The target is a lactate dehydrogenase from Hymenobacteraceae, possibly a single domain of the enzyme. The site spans two helical stretches, the strand between them and the adjoining loops. The binder is a 122-residue nanobody, numbered sequentially along its chain rather than by an antibody scheme. All structures and binding changes here are computed, not measured.

Target sequence: MKVIAYGIRPSEKGLLAQANHKKHEITLISNPLSAETAFYAQGKEAVIVFAPSGVSGHALKVLAALGIRFIATRFDGPGPGSPGKGTAARLGILWANVTVPSTPGQAPSLEDLQRAAAQTIRQLDDWQLLA

Starting nanobody: QVQLVESGGGVVQAGGSLRLSCAASGSISKYSFAAWYRQAPGNVRRLVAAINLDNGATNYEDSVRGRFTISRDNAENTVSLQMNSLKPEDTAIYYCNVFRLETLDGPGSNSWGQGTQVTVSS

The two are predicted to dock like this:
């Protein structure tokens, strides 16, 4: 599947690559997802958003117009809402959250980040079956 | 990396037109996007227009939509920006850019021109 990942940290690139095993074509952009940066998803099927506070309605409209069908979000820590999930549903975009378990005030462990990377790729695998 | 040279800048009256051209020293087919950016005095460089080099899809900043047209000529390895209905706020240095984004399987690439001045007088 053709995928673009927004806001990926350098430390997580290797973990995602190991979990992916060259299965999906995953393009990387260090910039956060915004209405301005969403057009780089042209020609992609899925988007991954790292460490979001939410996905704006303007960005979602751009992604839908480009034919994006799937969004996975990567949250660090407890209890983030999913701002934009309702708008994504109205636009016909399937949404999945991947959370990294953490203790407040502590960074996630390497094992937690590895599991999150694997879960993210499993979600892409499941969505590829719908394509 | 290819070298990029912009041309077609200059001084024009408000309401006028200019056509910017960006000539590459070699094939641009290995890149995914071409873009024009602009930088007004005292401001950061901002995206004006982009084109997907594979399928020709375009995107524009809201303030130039309907007035500017980005185009490419793969045979001549050129990227152009037709600028119509120019306004004083369009005054800036315009930069050409070609790039391919990084993937998990390989690095990206990026090349910039040195810029061409556009000045729109009222």
């Amino acid at each position: 599947m053709k995928v673009i990942a927004y806001g990926i940290r350098p430390s997580e690139k290797g973990l995602l690559a190991q979990a992916n095993h060259k299965k999906h074509e995953i393009t990387l952009i260090s910039n956060p997802l915004s209405a301005e940066t969403a057009f780089y998803a042209q020609g992609k099927e899925a988007v991954i958003v790292f460490a979001p506070s939410g996905v704006s309605g303007h960005a979602l409209k751009v992604l839908a117009a480009l034919g994006i069908r799937f969004i996975a979000t990567r949250f660090d820590g407890p209890g983030p809402g999913s701002p934009g999930k309702g708008t994504a549903a109205r636009l016909g975009i399937l949404w999945a959250n991947v959370t990294v378990p953490s203790t407040p005030g502590q960074a996630p462990s390497l094992e937690d980040l590895q599991r999150a990377a694997a879960q993210t790729i499993r979600q892409l695998d499941d969505w590829q079956l719908l394509a | 990396q290819v070298q990029l040279v912009e041309s077609g800048g200059g001084v024009v009256q408000a309401g006028g037109s200019l056509r910017l051209s960006c000539a590459a020293s070699g094939s641009i087919s290995k890149y995914s996007f071409a873009a024009w950016y602009r930088q007004a005095p005292g401001n950061v460089r901002r995206l004006v227009a982009a084109i997907n080099l594979d399928n020709g899809a375009t995107n524009y900043e809201d303030s130039v939509r309907g007035r500017f047209t980005i185009s490419r000529d793969n045979a001549e390895n050129t990227v152009s920006l037709q600028m119509n209905s120019l306004k004083p706020e369009d005054t800036a240095i315009y930069y050409c850019n070609v790039f391919r984004l990084e993937t998990l399987d390989g690095p990206g690439s990026n090349s910039w021109g040195q810029g061409t001045q556009v000045t729109v007088s009222s």

At the start, the binder's CDR3 runs along the target strand at I26 to L28, while CDR1, CDR2 and nearby framework residues face the target's F39, Y40 and Q42. Each mutant is built on the incumbent, the best design up to that point, and compared with it.

With N55R and N59Q, both in CDR2, the nanobody's predicted grip on the target tightens. N55 only grazes the target's Q42, whereas the longer arginine lies against Q42 and G43. Q59 keeps the contact with target F39 and adds a hydrogen bond to the backbone of E36. Extra reach may help at either position, and both mutations enter the incumbent.

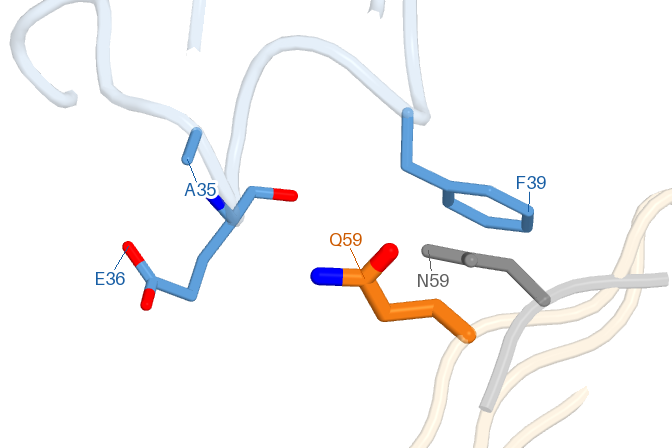
N59Q beside target A35, E36 and F39, with the old side chain gray, the new one orange and target residues blue. These views use one predicted model apiece and draw its polar contacts as dashes; some don't hold up in repeat predictions, and the text doesn't count them.

The E102H and D105Y mutant, altered in CDR3, has lower predicted affinity. H102 keeps the backbone hydrogen bond to target L28 but loses the salt bridge to K13 and the packing against L28. Y105 gains hydrogen bonds to target N20 and the backbones of A17 and K22, while the binder's T103 leaves target T27. The lost charge pair plausibly outweighs the gains, and the incumbent stays.

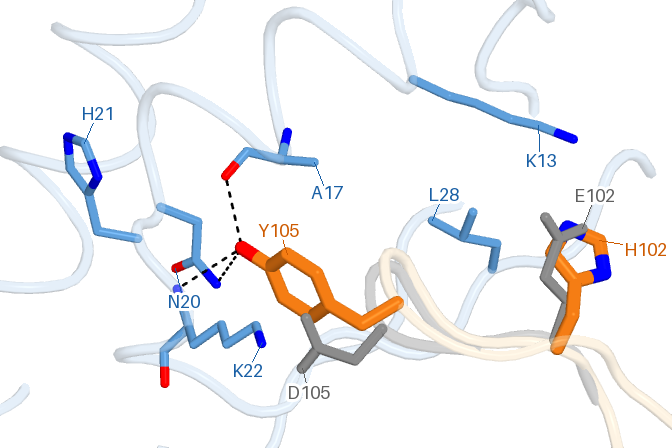
E102H and D105Y with target K13, A17, N20, K22 and L28.

For R55F, computed affinity rises above the incumbent's. Phenylalanine covers the same target residues as arginine, Q42 and G43. The binder's A57 gains contact with target F39, though N52 loses a hydrogen bond to Q42. A flat, rigid ring probably suits the exposed surface around a glycine better than a flexible, charged chain does. F55 is carried forward.

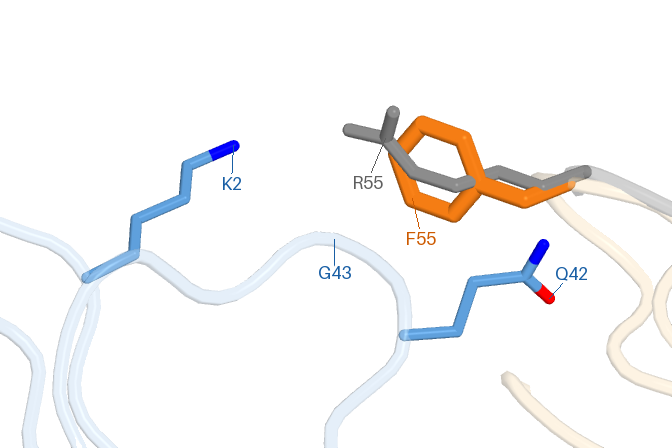
R55F near target K2, Q42 and G43.

The N52K and L101W mutant is predicted to bind far more weakly than the incumbent. Before mutation, N52 in CDR2 rests against target Q42, and L101 in CDR3 against T27 and Y40. Both replacements are larger and could crowd the interface, but the mutant cannot be placed reliably on the target, so the cause stays open. Neither is kept.

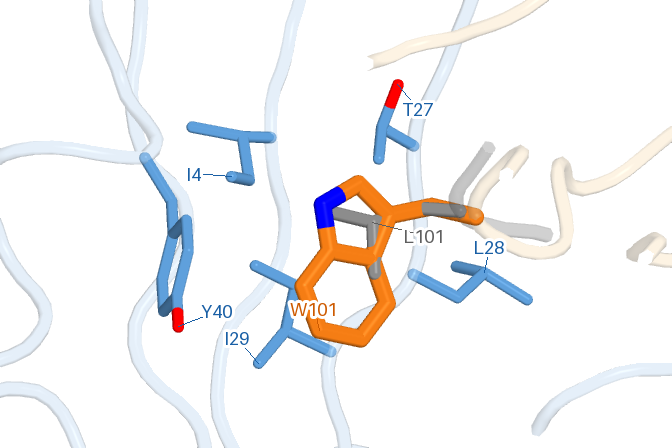
L101W with target T27, L28, I29 and Y40.

In this model, L53I with Q59N leaves the nanobody about as good at binding as before. Neither side chain at CDR2 position 53 engages the target consistently. N59 gives up packing against target E36 but still bonds to its backbone and touches F39, which suggests that either amide can serve here. The incumbent is unchanged.

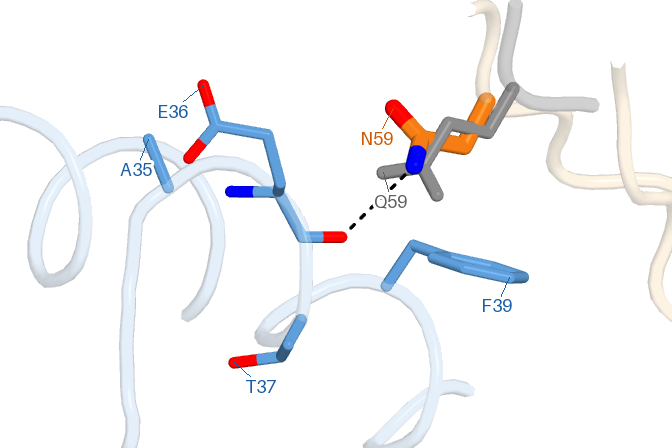
Q59N beside target A35, E36, T37 and F39.

With F55L and L104R, the modelled grip loosens sharply, and no dependable bound arrangement emerges. In the incumbent, CDR3's L104 nestles among target L16, A17, N20, I26 and L28, a mostly nonpolar patch where a charge would be costly to bury. Removing the ring that covers target Q42 and G43 may also hurt. The pair is discarded.

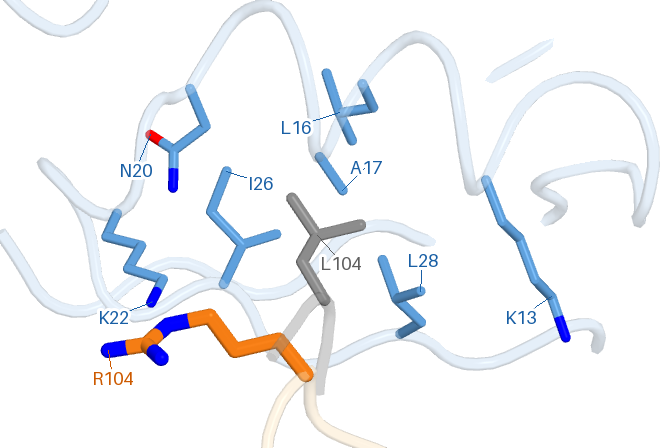
L104R among target K13, L16, A17, N20, I26 and L28.

The F99W mutant's predicted affinity decreases. Either ring at this CDR3 position leans on target Y40, so the larger one finds no new partner. The contacts do not explain the drop, and the incumbent retains F99.

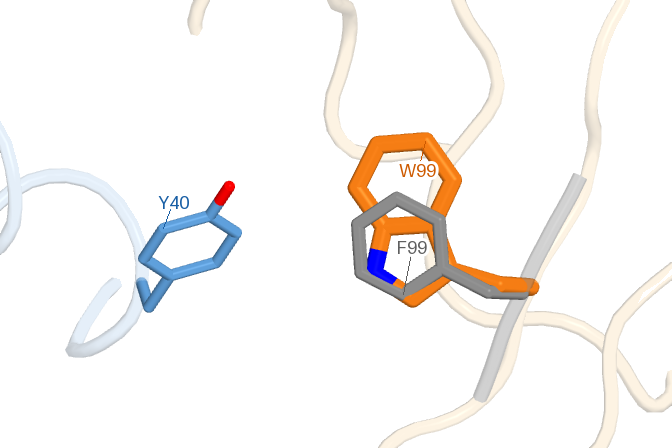
F99W next to target Y40.

For I51P with E102D, computed affinity falls far below the incumbent's, and the binding mode becomes uncertain. I51 makes only glancing contact with target F39, but proline removes a backbone hydrogen-bond donor and could distort the start of CDR2. Aspartate keeps the charge of E102 with less reach toward target K13. Either could be responsible, and both are dropped.

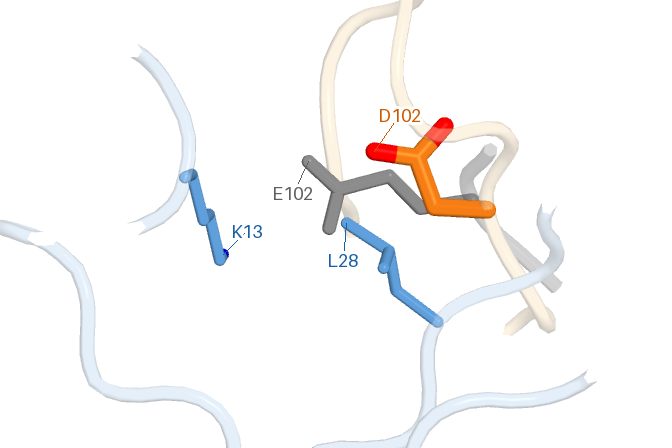
E102D with target K13 and L28.

F33W, in CDR1, is predicted to bind much more weakly. Tryptophan keeps the contacts with target F39 and Y40 and extends to Q42. However, the binder's A57 loses target F39, and Q59 loses its hydrogen bond to the E36 backbone. The bulkier ring seems to push CDR2 out of position, so F33 remains.

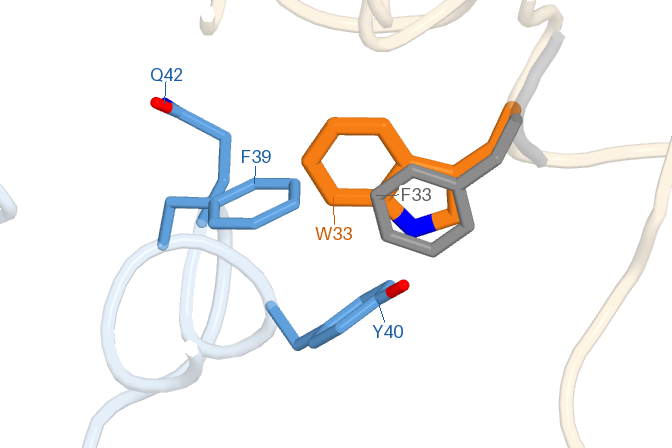
F33W against target F39, Y40 and Q42.

In the model, F55D with Q59N leaves the nanobody far worse at binding. D55 trades the ring's coverage of target Q42 and G43 for a hydrogen bond to Q42. N59 touches only target F39, and the binder's A57 loses its backbone hydrogen bond to Q42. Since Q59N was tolerated alongside L53I, F55D is the likelier cause. The incumbent stands.

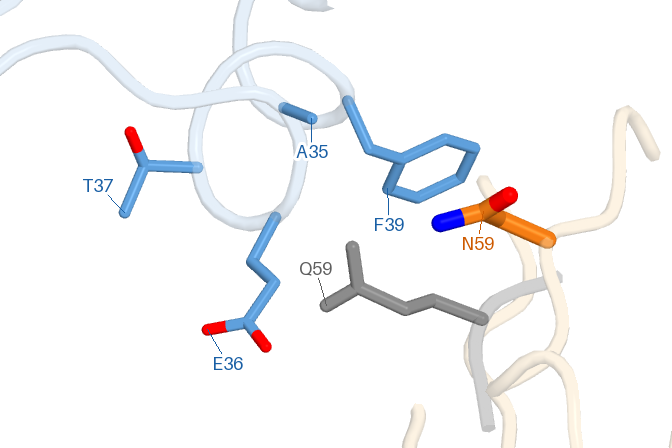
Q59N in the F55D mutant, near target A35, E36, T37 and F39.

With L101Q and L104Y, the predicted grip loosens greatly. The original leucines supply nonpolar contact, L101 to target T27 and Y40, and L104 to the patch around L16 and I26. Glutamine is more polar and tyrosine bulkier, but without a trustworthy bound structure their effects cannot be told apart. Both are set aside.

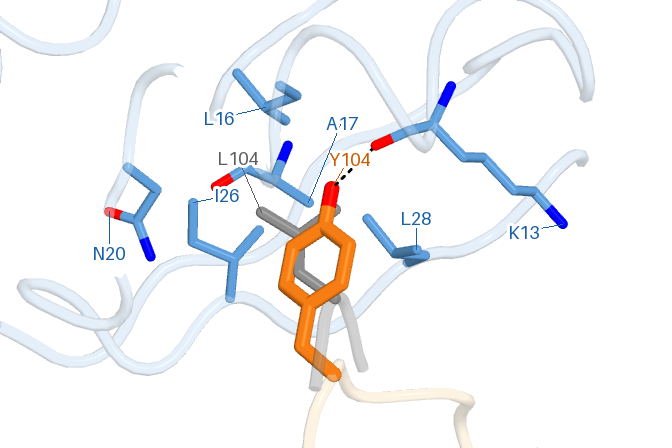
L104Y among target L16, A17, N20, I26 and L28.

The E102Q and L104H mutant's computed affinity drops steeply, again with no reliable placement on the target. Glutamine cannot form a salt bridge with target K13, and histidine brings polar atoms to the patch that leucine fills. Weakening two neighbouring CDR3 anchors together may be too much, and the incumbent keeps both original residues.

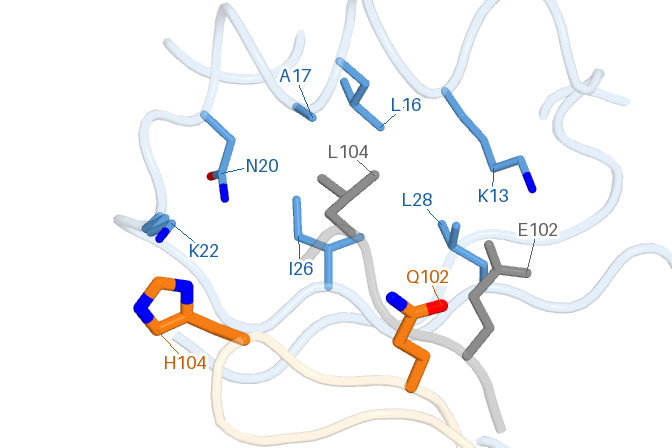
E102Q and L104H laid onto the incumbent's pose, with target K13, L16, A17, N20, I26 and L28.

For N52F, predicted affinity is far below the incumbent's. The ring touches target F39 as well as Q42, but the binder loses the hydrogen bonds from the A57 backbone to Q42 and from Q59 to the E36 backbone. As with F33W, added bulk appears to gain local contact by unseating the rest of CDR2. N52 stays.

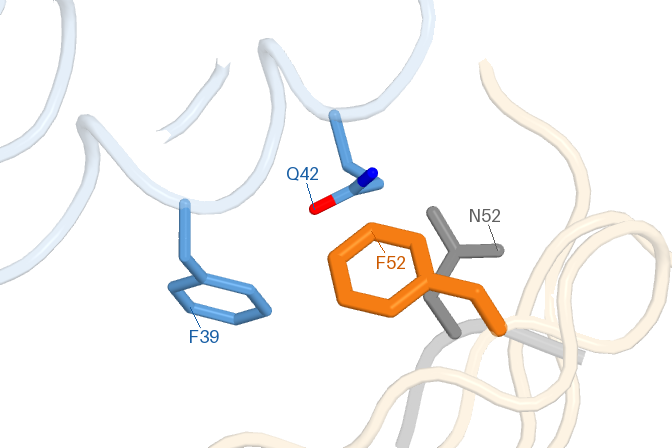
N52F beside target F39 and Q42.

The N52V and A57K mutant is expected to bind much more weakly. V52 touches target F39 and Q42. K57 still meets Q42 and reaches target L66, but lacks alanine's contact with F39 and its backbone hydrogen bond to Q42. This part of CDR2 may need a close fit, though neither mutation is isolated here. Neither is adopted.

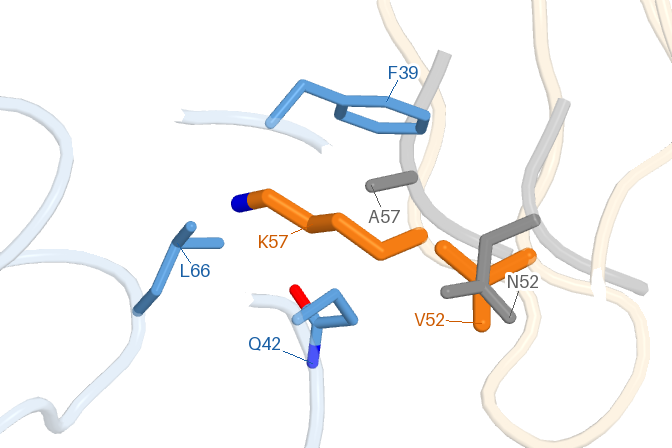
N52V and A57K with target F39, Q42 and L66.

In this model, F55T leaves the nanobody far worse at binding. Threonine hydrogen-bonds to target Q42 but no longer covers Q42 and G43, and the binder's A57 loses its hold on both F39 and Q42. This echoes F55D and suggests that the ring also helps seat its neighbours, which a short polar side chain cannot do. F55 is retained.

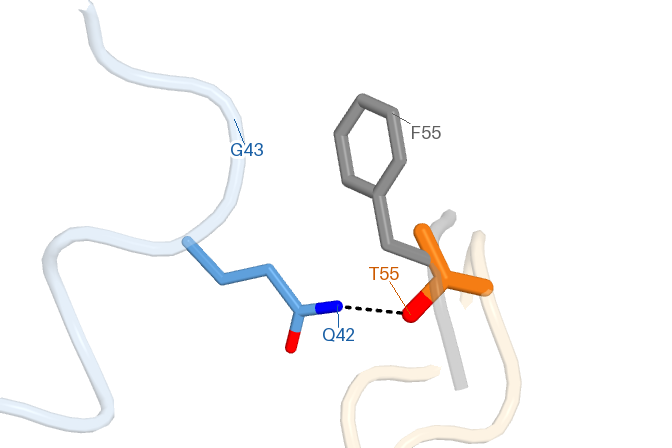
F55T near target Q42 and G43.

With F99W and L101F, the predicted grip tightens. W99 still rests on target Y40, while F101 keeps T27 and Y40 and extends to I29. The binder's N52 also regains its hydrogen bond to target Q42. Because F99W alone was unfavourable, the gain probably comes from F101 bridging the target's strand and helix, alone or in concert with W99. Both join the incumbent.

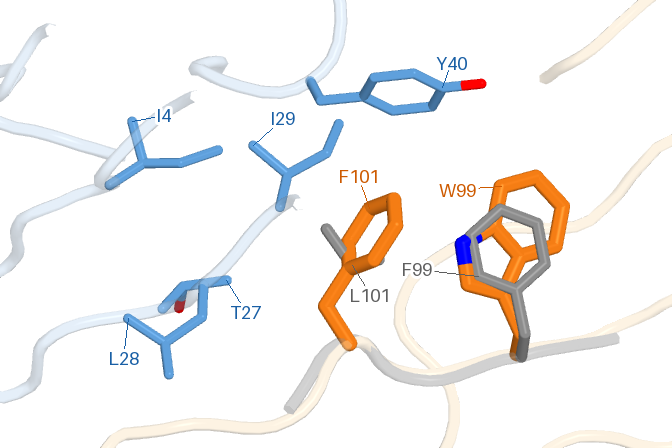
F99W and L101F with target I4, T27, I29 and Y40.

The L104F mutant's modelled affinity decreases. Phenylalanine touches the same target residues as leucine and keeps the backbone hydrogen bond to I26, but the binder's D105 loses contact with target K22. The patch may fit a branched aliphatic side chain better than a broad ring, so L104 stays.

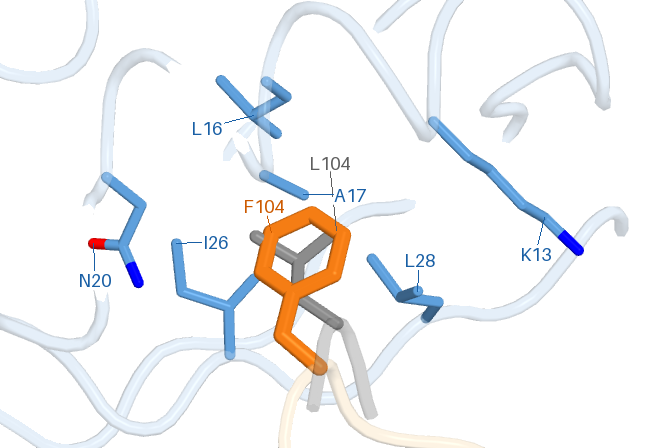
L104F among target L16, A17, N20, I26 and L28.

For W99L, computed affinity falls below the incumbent's. Leucine makes no lasting contact with the target, so the interaction with Y40 goes, and the binder's A57 also loses its packing against target Q42. Position 99 seems to need an aromatic ring to meet Y40, and W99 is kept.

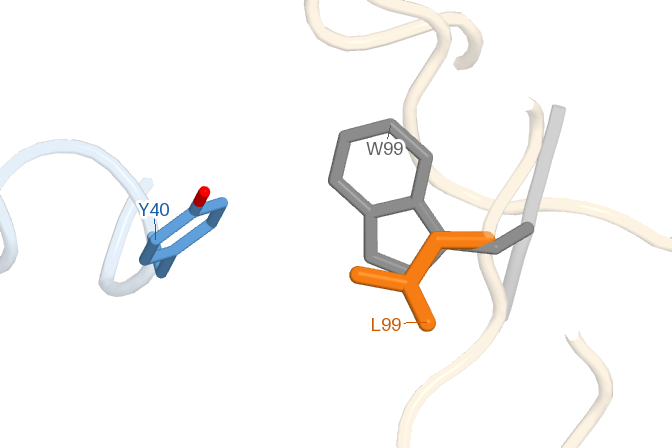
W99L next to target Y40.

The best design overall carries N55F, N59Q, F99W and L101F. It is predicted to bind far better than the starting nanobody, with a confidently modelled interface.

Final nanobody: QVQLVESGGGVVQAGGSLRLSCAASGSISKYSFAAWYRQAPGNVRRLVAAINLDFGATQYEDSVRGRFTISRDNAENTVSLQMNSLKPEDTAIYYCNVWRFETLDGPGSNSWGQGTQVTVSS

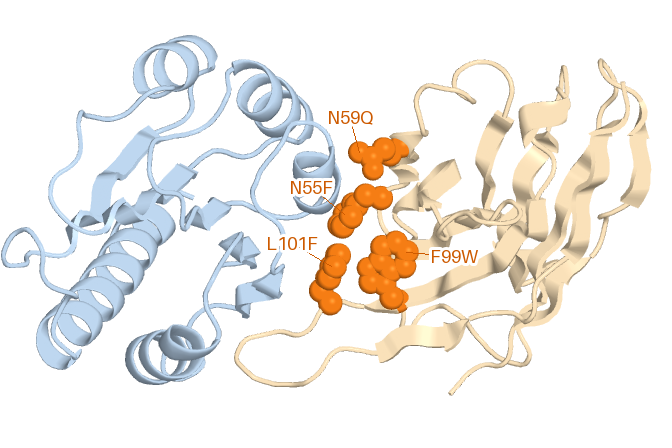
The final complex, with the target pale blue, the binder pale orange and side chains that differ from the start as orange spheres.

Along the target strand, the predictions favor a CDR3 that pairs its backbone with I26 and L28, with glutamate at binder position 102 to meet K13 and leucine at 104 to fill the patch around L16. Every mutant altering either position fares worse, although only L104F is tested alone. Around target Y40, they favor aromatics: phenylalanine at 33, a ring at 99, and phenylalanine at 101 reaching I29. Tryptophan at 99 is supported only alongside F101.

At target Q42 and G43, the predictions favor phenylalanine at binder position 55, with compact N52 and A57 nearby and an amide at 59 bonding to the target's E36 backbone. They argue against short polar residues at 55 and extra bulk at 33, 52 or 104. An added contact is not enough on this surface, since several mutants gain one while losing the hydrogen bonds that appear to hold CDR2 in place.